Editing a minibinder against a CHAT domain-containing protein

The target is a CHAT domain-containing protein from Bacteroidota, possibly a single domain of it: MIQIIISIDPSTKFLFEIIEKLSSKGIEYNLTEIHPNEESYRTSFENISNFDKNSIILFFGHGQSNQLYGGESPDSFTKKPFIRLNEMSIFQEQYLFLLACDSASLIKSSFRMSKTIKSIGFGALPTSIEEIENDKKLSLEGISVQTIEDFKKTIVDTVSNALLISTKDFIHLKDYLILLVDKKINDAVLLKNDRNLADLLYRMRNEMVVY

The starting design is a minibinder of 68 residues: GISKEEVRELLENLYERFAGSGLAPLFEQLYRLFNIEDDVEYIIDFVKQMAILVDEYGPEEVEEILLN

A model of the two together, with the target as the first chain:
């Protein structure tokens, strides 16, 4: 069973396009939405703790090296840690795809305590100019809003297509995703003449990990 | 660690495997870029990924992924 977890946040709204693409192609899944309130955090955590073995778990949201975040409402509910490093044992005998900033580090730090079959994580995934300017690992200058939007669209396109290819073969998901991202890096240089986009995609490509 | 000459050889081998396919324009573009660009690491990585997947899953699988 595919289990989709999405943190409800203005900056993650574009990730619903991945879910819509899966639905439009007839892919069956359960959806857990982590809304920006204490009750939703608690009930979502309990729901995840009951996922069956061999589930394919897709997390769409924010993260850091030591935690995944739940939903946020900027004026009324500041996002909080949803699953901390010491809570990663909640994932047992499942496939894990964590589309969240620095989830690569989280997986690396926790892979011995969580007994996942295969886990995929990411490095930097900036979705705003502010995030790029504040990210010490990024060295992009003069990045445009259009490049950020194209980066977000490319994430949607590559992740959704990789998931559609690998719904019955999740073991190979990263291999397919890397190939699709490599194609988009080439397109960014040749078709868009946008070197900043190519650099963002290349970094995402190289910081992606599997355990 | 792979030399430019080794990458060129991989690219030529892939081009032959996909000759007459919808991917021929892609390989022509990659070959041209590889010969004129100063920063070719993304091309090298793409060629290596394609070669790995062709060896693992066959050229028809890779073509289907890249054309769809």
């Amino acid at each position: 069973m595919i289990q989709i977890i999405i943190s409800i946040d203005p900056s993650t709204k574009f990730l619903f396009e991945i879910i819509e693409k899966l639905s439009s192609k007839g892919i069956e899944y359960n959806l857990t939405e982590i809304h920006p309130n204490e009750e939703s955090y608690r009930t979502s955590f309990e729901n995840i703790s009951n996922f069956d073995k061999n589930s394919i778990i897709l997390f769409f949201g924010h993260g850091q090296s030591n935690q995944l975040y739940g939903g946020e409402s900027p004026d009324s509910f500041t996002k909080k840690p949803f699953i901390r490093l010491n809570e990663m044992s909640i994932f047992q005998e499942q496939y894990l795809f964590l589309l969240a900033c620095d989830s690569a580090s989280l997986i690396k730090s926790s892979f011995r305590m969580s007994k996942t079959i295969k886990s995929i994580g990411f490095g930097a995934l900036p979705t705003s100019i502010e995030e790029i300017e504040n990210d010490k690992k990024l060295s992009l200058e003069g990045i445009s809003v259009q490049t950020i939007e194209d980066f977000k669209k490319t994430i949607v396109d590559t992740v959704s297509n990789a998931l559609l290819i690998s719904t019955k073969d999740f073991i190979h998901l990263k291999d397919y995703l890397i190939l699709l991202v490599d194609k988009k890096i080439n397109d960014a240089v040749l078709l868009k003449n946008d070197r900043n986009l190519a650099d963002l995609l290349y970094r995402m490509r190289n910081e992606m990990v599997v355990y | 660690g792979i030399s430019k000459e080794e990458v060129r050889e991989l690219l030529e081998n892939l081009y032959e495997r996909f000759a007459g396919s919808g991917l021929a324009p892609l390989f022509e573009q990659l070959y041209r870029l590889f010969n004129i660009e100063d920063d070719v690491e993304y091309i090298i990585d793409f060629v290596k990924q394609m070669a790995i997947l062709v060896d693992e899953y066959g050229p028809e699988e890779v073509e289907e992924i890249l054309l769809n």

All structures and outcomes here are computed predictions, untested by experiment.

Is it true that editing the starting binder with Leu26Asn + Phe46Met would impair recognition of the target? True, predicted recognition is severely impaired. In the parent, the best design so far, Phe46 on helix 3 rests against target Leu179, Asp182, Lys183 and Asn186, while Leu26 on helix 2 only grazes target Asn186. The variant has no reliable bound arrangement, and this trial cannot separate the two edits. Both are dropped.

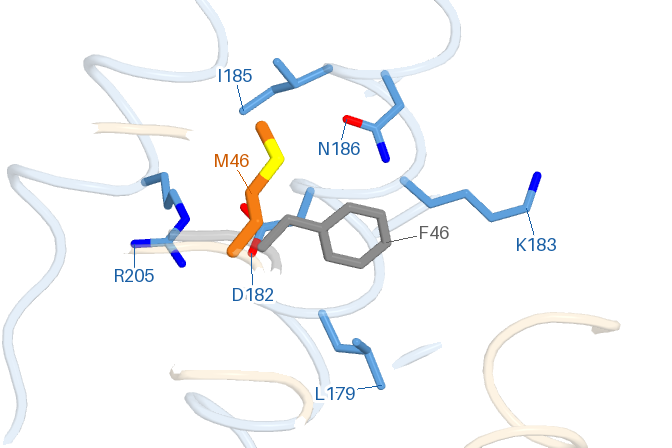
Phe46Met near target Leu179, Asp182, Lys183 and Asn186, with the old side chain gray, the new one orange and target residues blue. Only one of the repeated predictions is pictured each time, with dashes for its possible hydrogen bonds; the description keeps to bonds found in a majority of the models.

Is Phe46Met alone likely to gain or lose affinity for the target? It is predicted to lose a great deal. Even with binder Leu26 intact, the design cannot be placed on the target with confidence. Methionine is hydrophobic too, but its thin, flexible chain probably cannot replace the broad ring lying against the target's helix. The parent keeps Phe46.

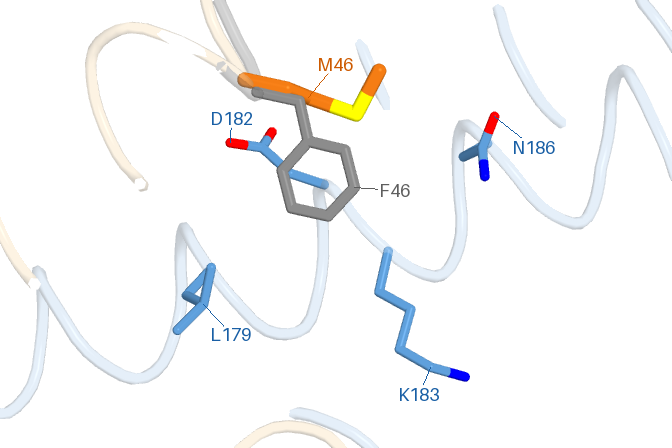
Phe46Met with target Leu179, Asp182, Lys183 and Asn186.

For binding to the target, is Glu37Leu an upgrade or a downgrade? A large predicted downgrade. Glu37, in a binder loop, forms a salt bridge with target Arg195, which uncharged leucine cannot do. Losing that pairing may matter, though the variant yields no dependable complex in which to check. The starting design remains the parent.

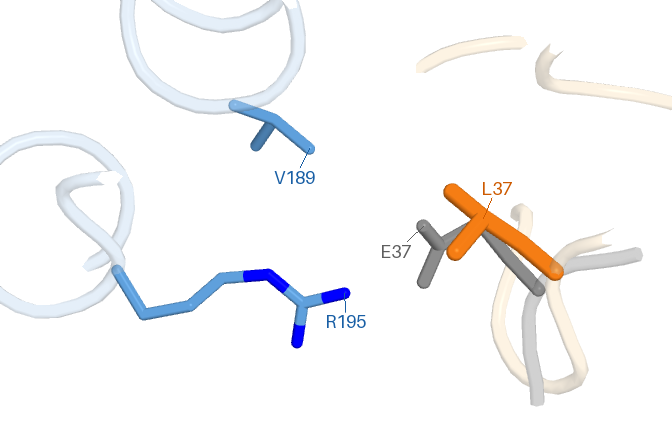
Glu37Leu with target Val189 and Arg195.

Does Leu33Thr reduce how well the binder holds onto the target? No, the modelled hold becomes firmer. On helix 2, the smaller threonine leans on target Leu190 as leucine does. Binder Tyr42 gains contact with that leucine and a backbone hydrogen bond with target Asn186, while leaving target Tyr202. The salt bridges from binder Glu37 to target Arg195 and binder Asp45 to target Arg205 disappear, so neither seems essential. A shorter side chain may let the helices settle more favorably. This variant becomes the parent.

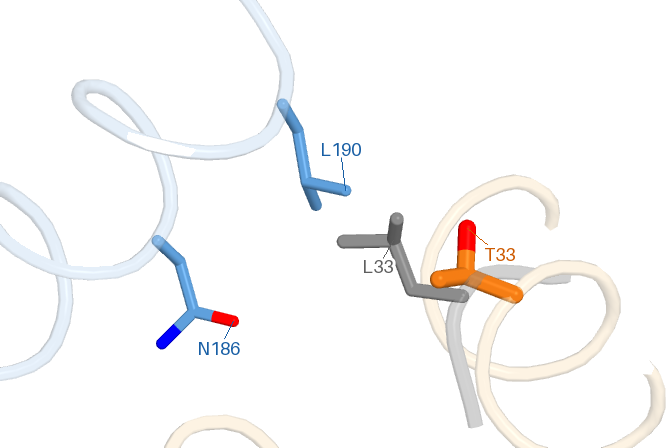
Leu33Thr with target Asn186 and Leu190.

Tyr42Ile + Tyr57Gln would impair recognition of the target: true or not? True, and the predicted loss is large. Both edits remove rings from binder helix 3. Ile42 keeps the backbone hydrogen bond with target Asn186 but exchanges target Leu190 for Ile185 and Tyr202. Binder Tyr57 touches target His172 and Tyr176 and hydrogen-bonds to the histidine, whereas Gln57 touches and bonds to Tyr176 alone. Lost aromatic surface may be the cost, but neither edit can be singled out, and neither is kept.

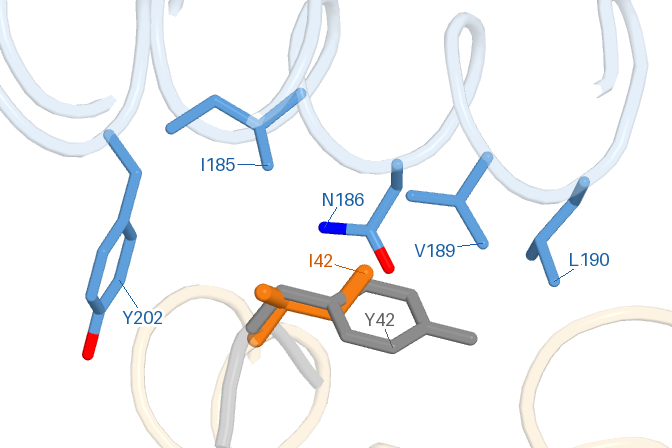
Tyr42Ile with target Ile185, Asn186, Val189, Leu190 and Tyr202.

Would you expect Phe46Trp + Leu53Ala to gain or lose affinity? It is likely to lose heavily, and no trustworthy bound structure emerges. In the parent, both helix 3 residues touch target Leu179, with Leu53 also reaching target Asp175. Tryptophan may be too bulky for the phenylalanine's place, alanine may leave a gap, or both. The parent stands.

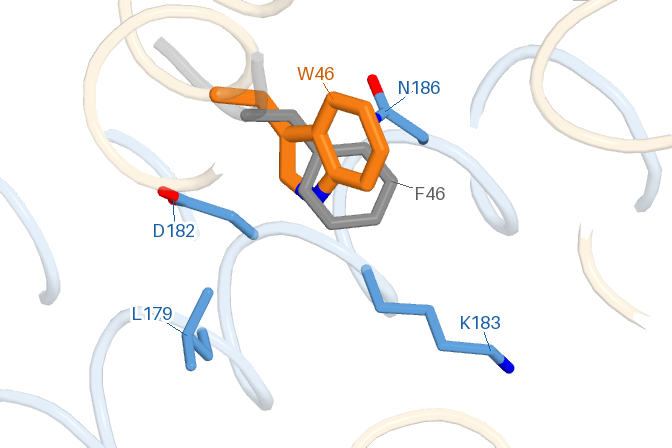
Phe46Trp with target Leu179, Asp182, Lys183 and Asn186.

Is Gln29Ala a step up or a step down for binding? Neither; it is predicted to be a sideways move. Gln29 on binder helix 2 lies against target Leu190, which alanine hardly reaches. Meanwhile, binder Leu30 comes into contact with target Asn186 and Leu190, perhaps making up the difference. The parent is unchanged.

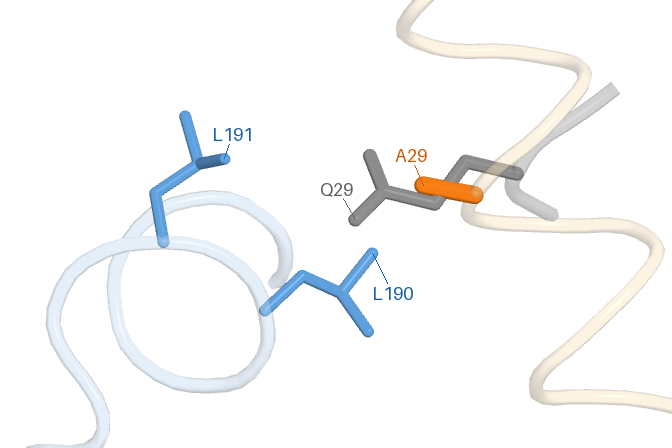
Gln29Ala with target Leu190 and Leu191.

Does Gln29Ala + Asn68Met loosen the binder's hold? No, the computed hold becomes firmer. As before, binder Leu30 takes over from residue 29 against target Leu190. At the binder's tail, Asn68 has no lasting partner, but Met68 lies against target Asn161 and Ile165. Binder Tyr57 also stops packing against target His172. Since Gln29Ala alone is neutral, the gain probably comes from methionine extending the hydrophobic contact, although the edits could cooperate. Both pass into the new parent.

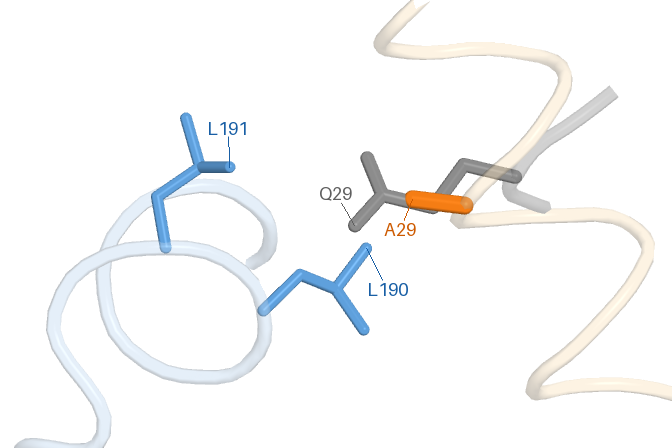
Gln29Ala beside target Leu190 and Leu191.

Is it true that Ile65Val would impair recognition? Not true; predicted recognition stays steady. Ile65 on binder helix 4 sits among target Ile165, Tyr176, Leu179 and Leu180. Valine, one carbon smaller, loses Leu179 but keeps the rest, apparently covering enough of this hydrophobic patch. With nothing gained, Ile65 stays.

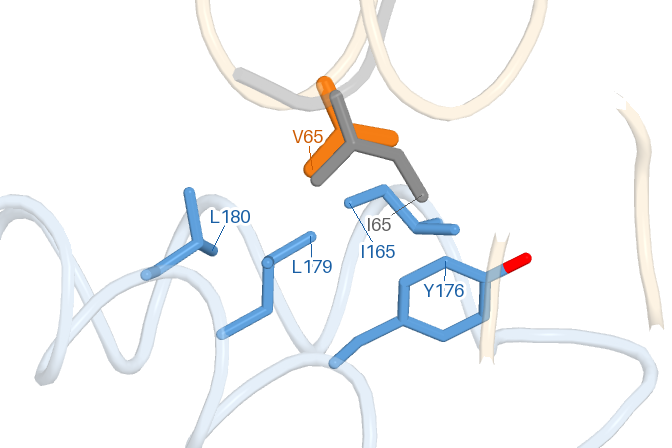
Ile65Val with target Ile165, Tyr176, Leu179 and Leu180.

On the present parent, is Glu37Leu likely to gain or lose affinity? Likely to lose, by a wide margin. Binder Glu37 now has no stable target contact, so a broken salt bridge cannot be the explanation. Leu37 reaches target Val189 and Arg195, but binder Leu30 loses target Leu190, and binder Tyr42 loses its backbone hydrogen bond with target Asn186. The new contact may pull the binder out of a better fit. The edit is discarded.

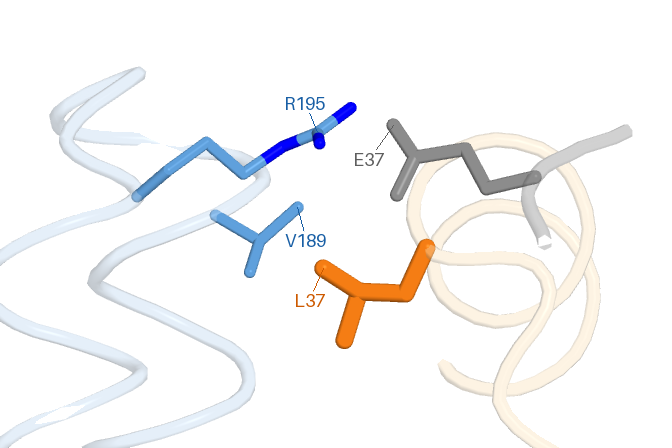
Glu37Leu with target Val189 and Arg195, the old binder laid onto the new pose.

With this parent, is Phe46Met an upgrade or a downgrade for binding? A steep downgrade in the prediction. This time there is a structure to inspect: where Phe46 spans target Leu179, Asp182, Lys183 and Asn186, methionine retains only Asp182. The backbone hydrogen bond between binder Tyr42 and target Asn186 also goes, suggesting that the ring helps seat its neighbors. Phe46 stays.

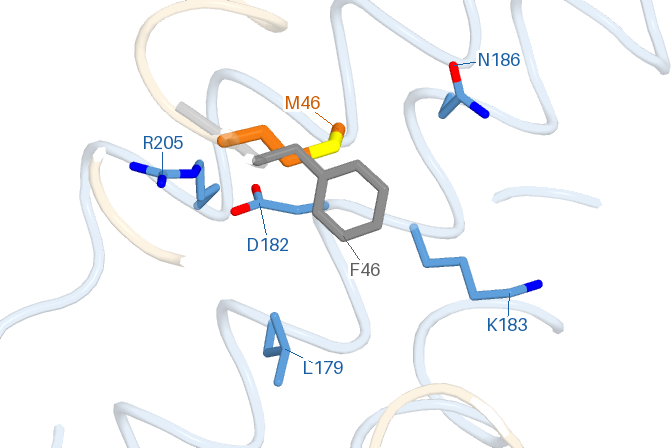
Phe46Met with target Leu179, Asp182, Lys183, Asn186 and Arg205.

Does Phe46Met + Leu67Ala weaken the hold on the target? Yes, the predicted hold is greatly reduced. Met46 again touches only target Asp182, and binder Tyr42 loses its contacts with target Asn186. Position 67 on binder helix 4 has no consistent target partner as leucine or alanine. Phe46Met alone suffices for a large loss, and trimming Leu67 does not rescue it. Neither edit is carried forward.

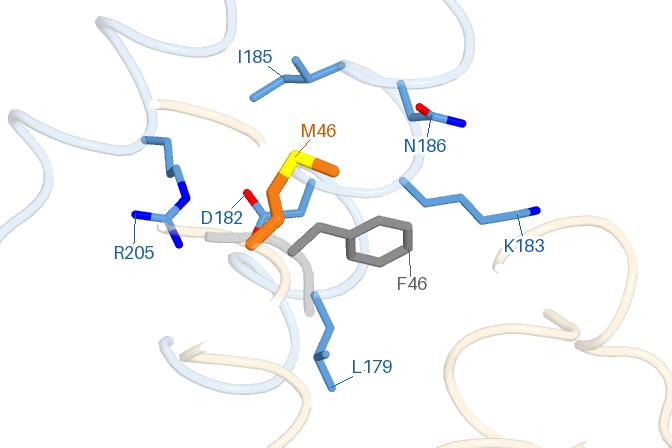
Phe46Met among target Leu179, Asp182, Lys183, Ile185 and Asn186.

Leu30Asn would impair recognition of the target: is that so? It is, and modelled recognition falls sharply. Leu30 on binder helix 2 nestles against target Asn186 and Leu190. Asparagine replaces that packing with a hydrogen bond to Asn186. A polar group must give up water to bond at an interface, so the new bond probably repays little of the lost hydrophobic contact. The parent keeps Leu30.

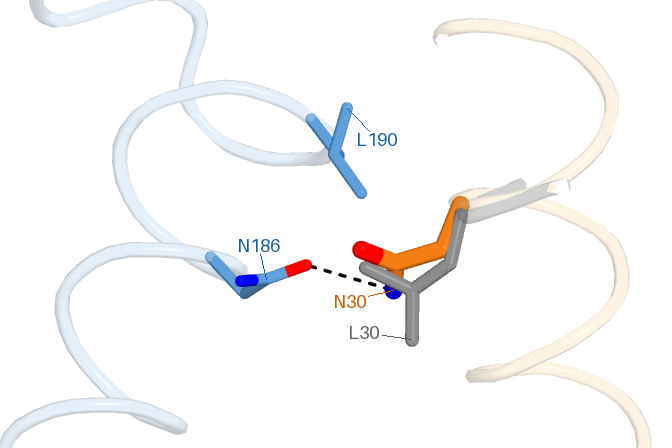
Leu30Asn with target Asn186 and Leu190.

Should Leu26Asn + Tyr42Met gain or lose affinity? It is expected to lose affinity. Binder Leu26 rests on target Lys183 in the parent, whereas asparagine only brushes target Lys183 and Asp187. Met42 keeps target Ile185 and the backbone hydrogen bond with Asn186, but its packing shifts from target Asn186 and Val189 to Ala198 and Tyr202. Either the polar residue at 26 or the missing ring at 42 could be responsible. Both edits are dropped.

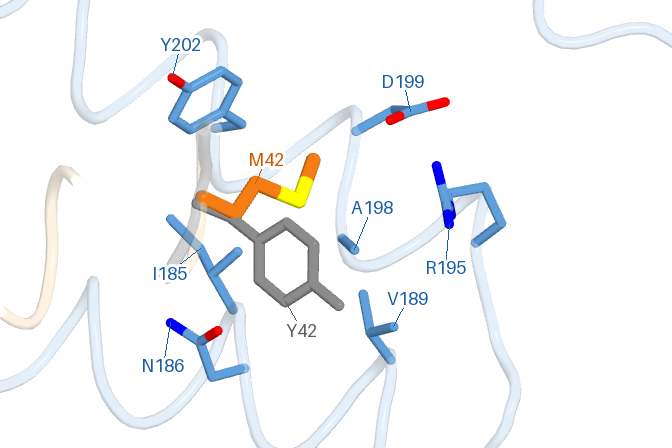
Tyr42Met with target Ile185, Asn186, Val189, Ala198 and Tyr202.

Does Asp45Leu upgrade or downgrade binding? Neither; the computed move is sideways. Asp45 on binder helix 3 hydrogen-bonds to target Tyr202 and touches Arg205, while leucine packs against both. Binder Tyr42 shifts toward target Arg195, Ala198 and Asp199, and binder Tyr57 loses its hydrogen bond to target Asp169. Gains and losses seem to balance, and Asp45 remains.

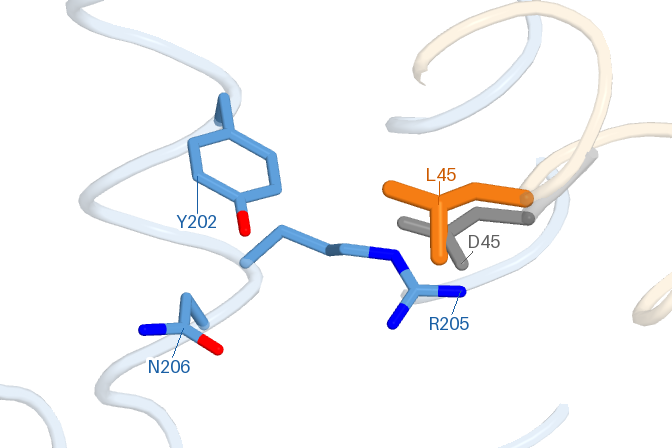
Asp45Leu with target Tyr202, Arg205 and Asn206.

Does Ala29Ile reduce the binder's grip on the target? No, the predicted grip is essentially unaffected. The larger side chain on helix 2 reaches target Leu190, which alanine merely skims, but binder Leu30 loses its own contact there. The two neighbors appear to trade off against the same leucine. The parent keeps Ala29.

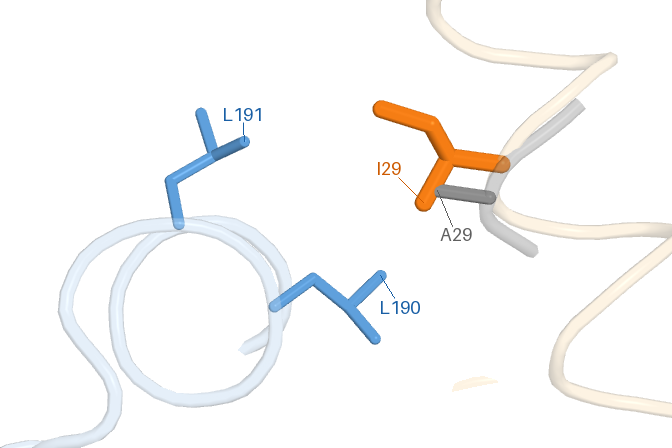
Ala29Ile with target Leu190 and Leu191.

Is it true that Thr33Gly would impair recognition? Not true; computed recognition stays about level. Without a side chain, this helix 2 position nearly loses touch with target Leu190. Binder Tyr42 gains contact with target Ala198 and a hydrogen bond to Asp199 while packing less on Asn186, and binder Tyr57 swaps its bond to target Asp169 for packing on His172. These shifts may cancel out. Thr33 is retained.

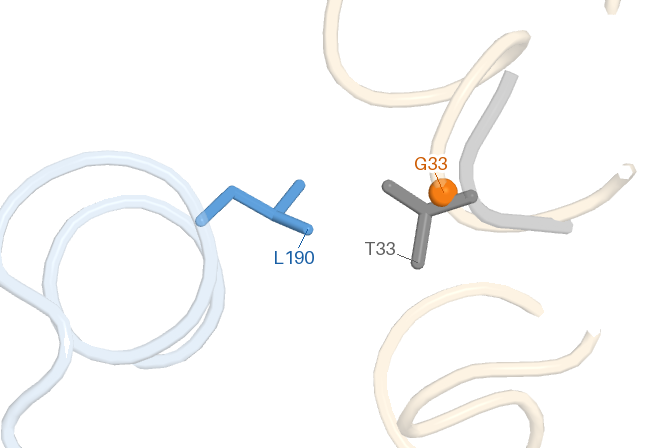
Thr33Gly with target Leu190.

The best design overall carries Gln29Ala + Leu33Thr + Asn68Met and is predicted to bind far better than the start: GISKEEVRELLENLYERFAGSGLAPLFEALYRTFNIEDDVEYIIDFVKQMAILVDEYGPEEVEEILLM

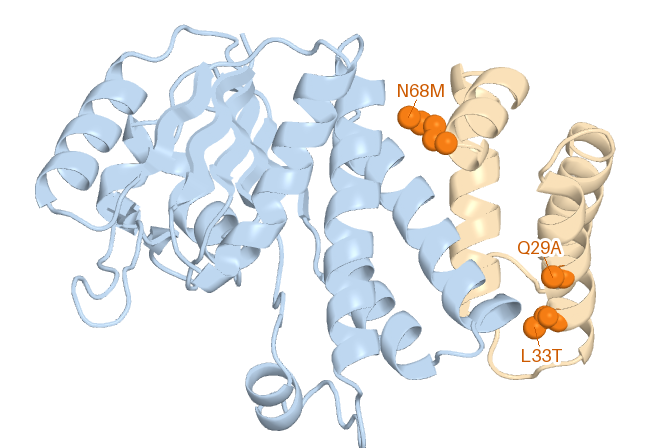
The final complex, with the target pale blue, the binder pale orange and the side chains changed by Gln29Ala + Leu33Thr + Asn68Met as orange spheres.

For this target, the predictions favor broad hydrophobic and aromatic packing along its helices. The clearest requirement is phenylalanine at binder position 46, against target Leu179, Asp182, Lys183 and Asn186. On helix 2, they favor leucine at 30 against target Asn186 and Leu190, and something smaller than leucine at 33, while position 29 tolerates several sizes. Binder Leu26, Tyr42, Leu53 and Tyr57 also look worth keeping, though the evidence comes only from paired edits.

Toward the binder's end, isoleucine or valine at 65 suits the patch formed by target Ile165, Tyr176 and Leu180, and methionine at 68 appears to extend that coverage. Binder Gln49 and Leu66 both touch target Leu179, but no trial tests them. Binder position 45 accepts either aspartate or leucine beside target Tyr202 and Arg205.

The predictions disfavor methionine at binder position 46, leucine at loop position 37, and exchanging the packing of Leu30 for an asparagine's hydrogen bond. A new contact seems most useful when it leaves the fit around target Asn186 and Leu190 intact.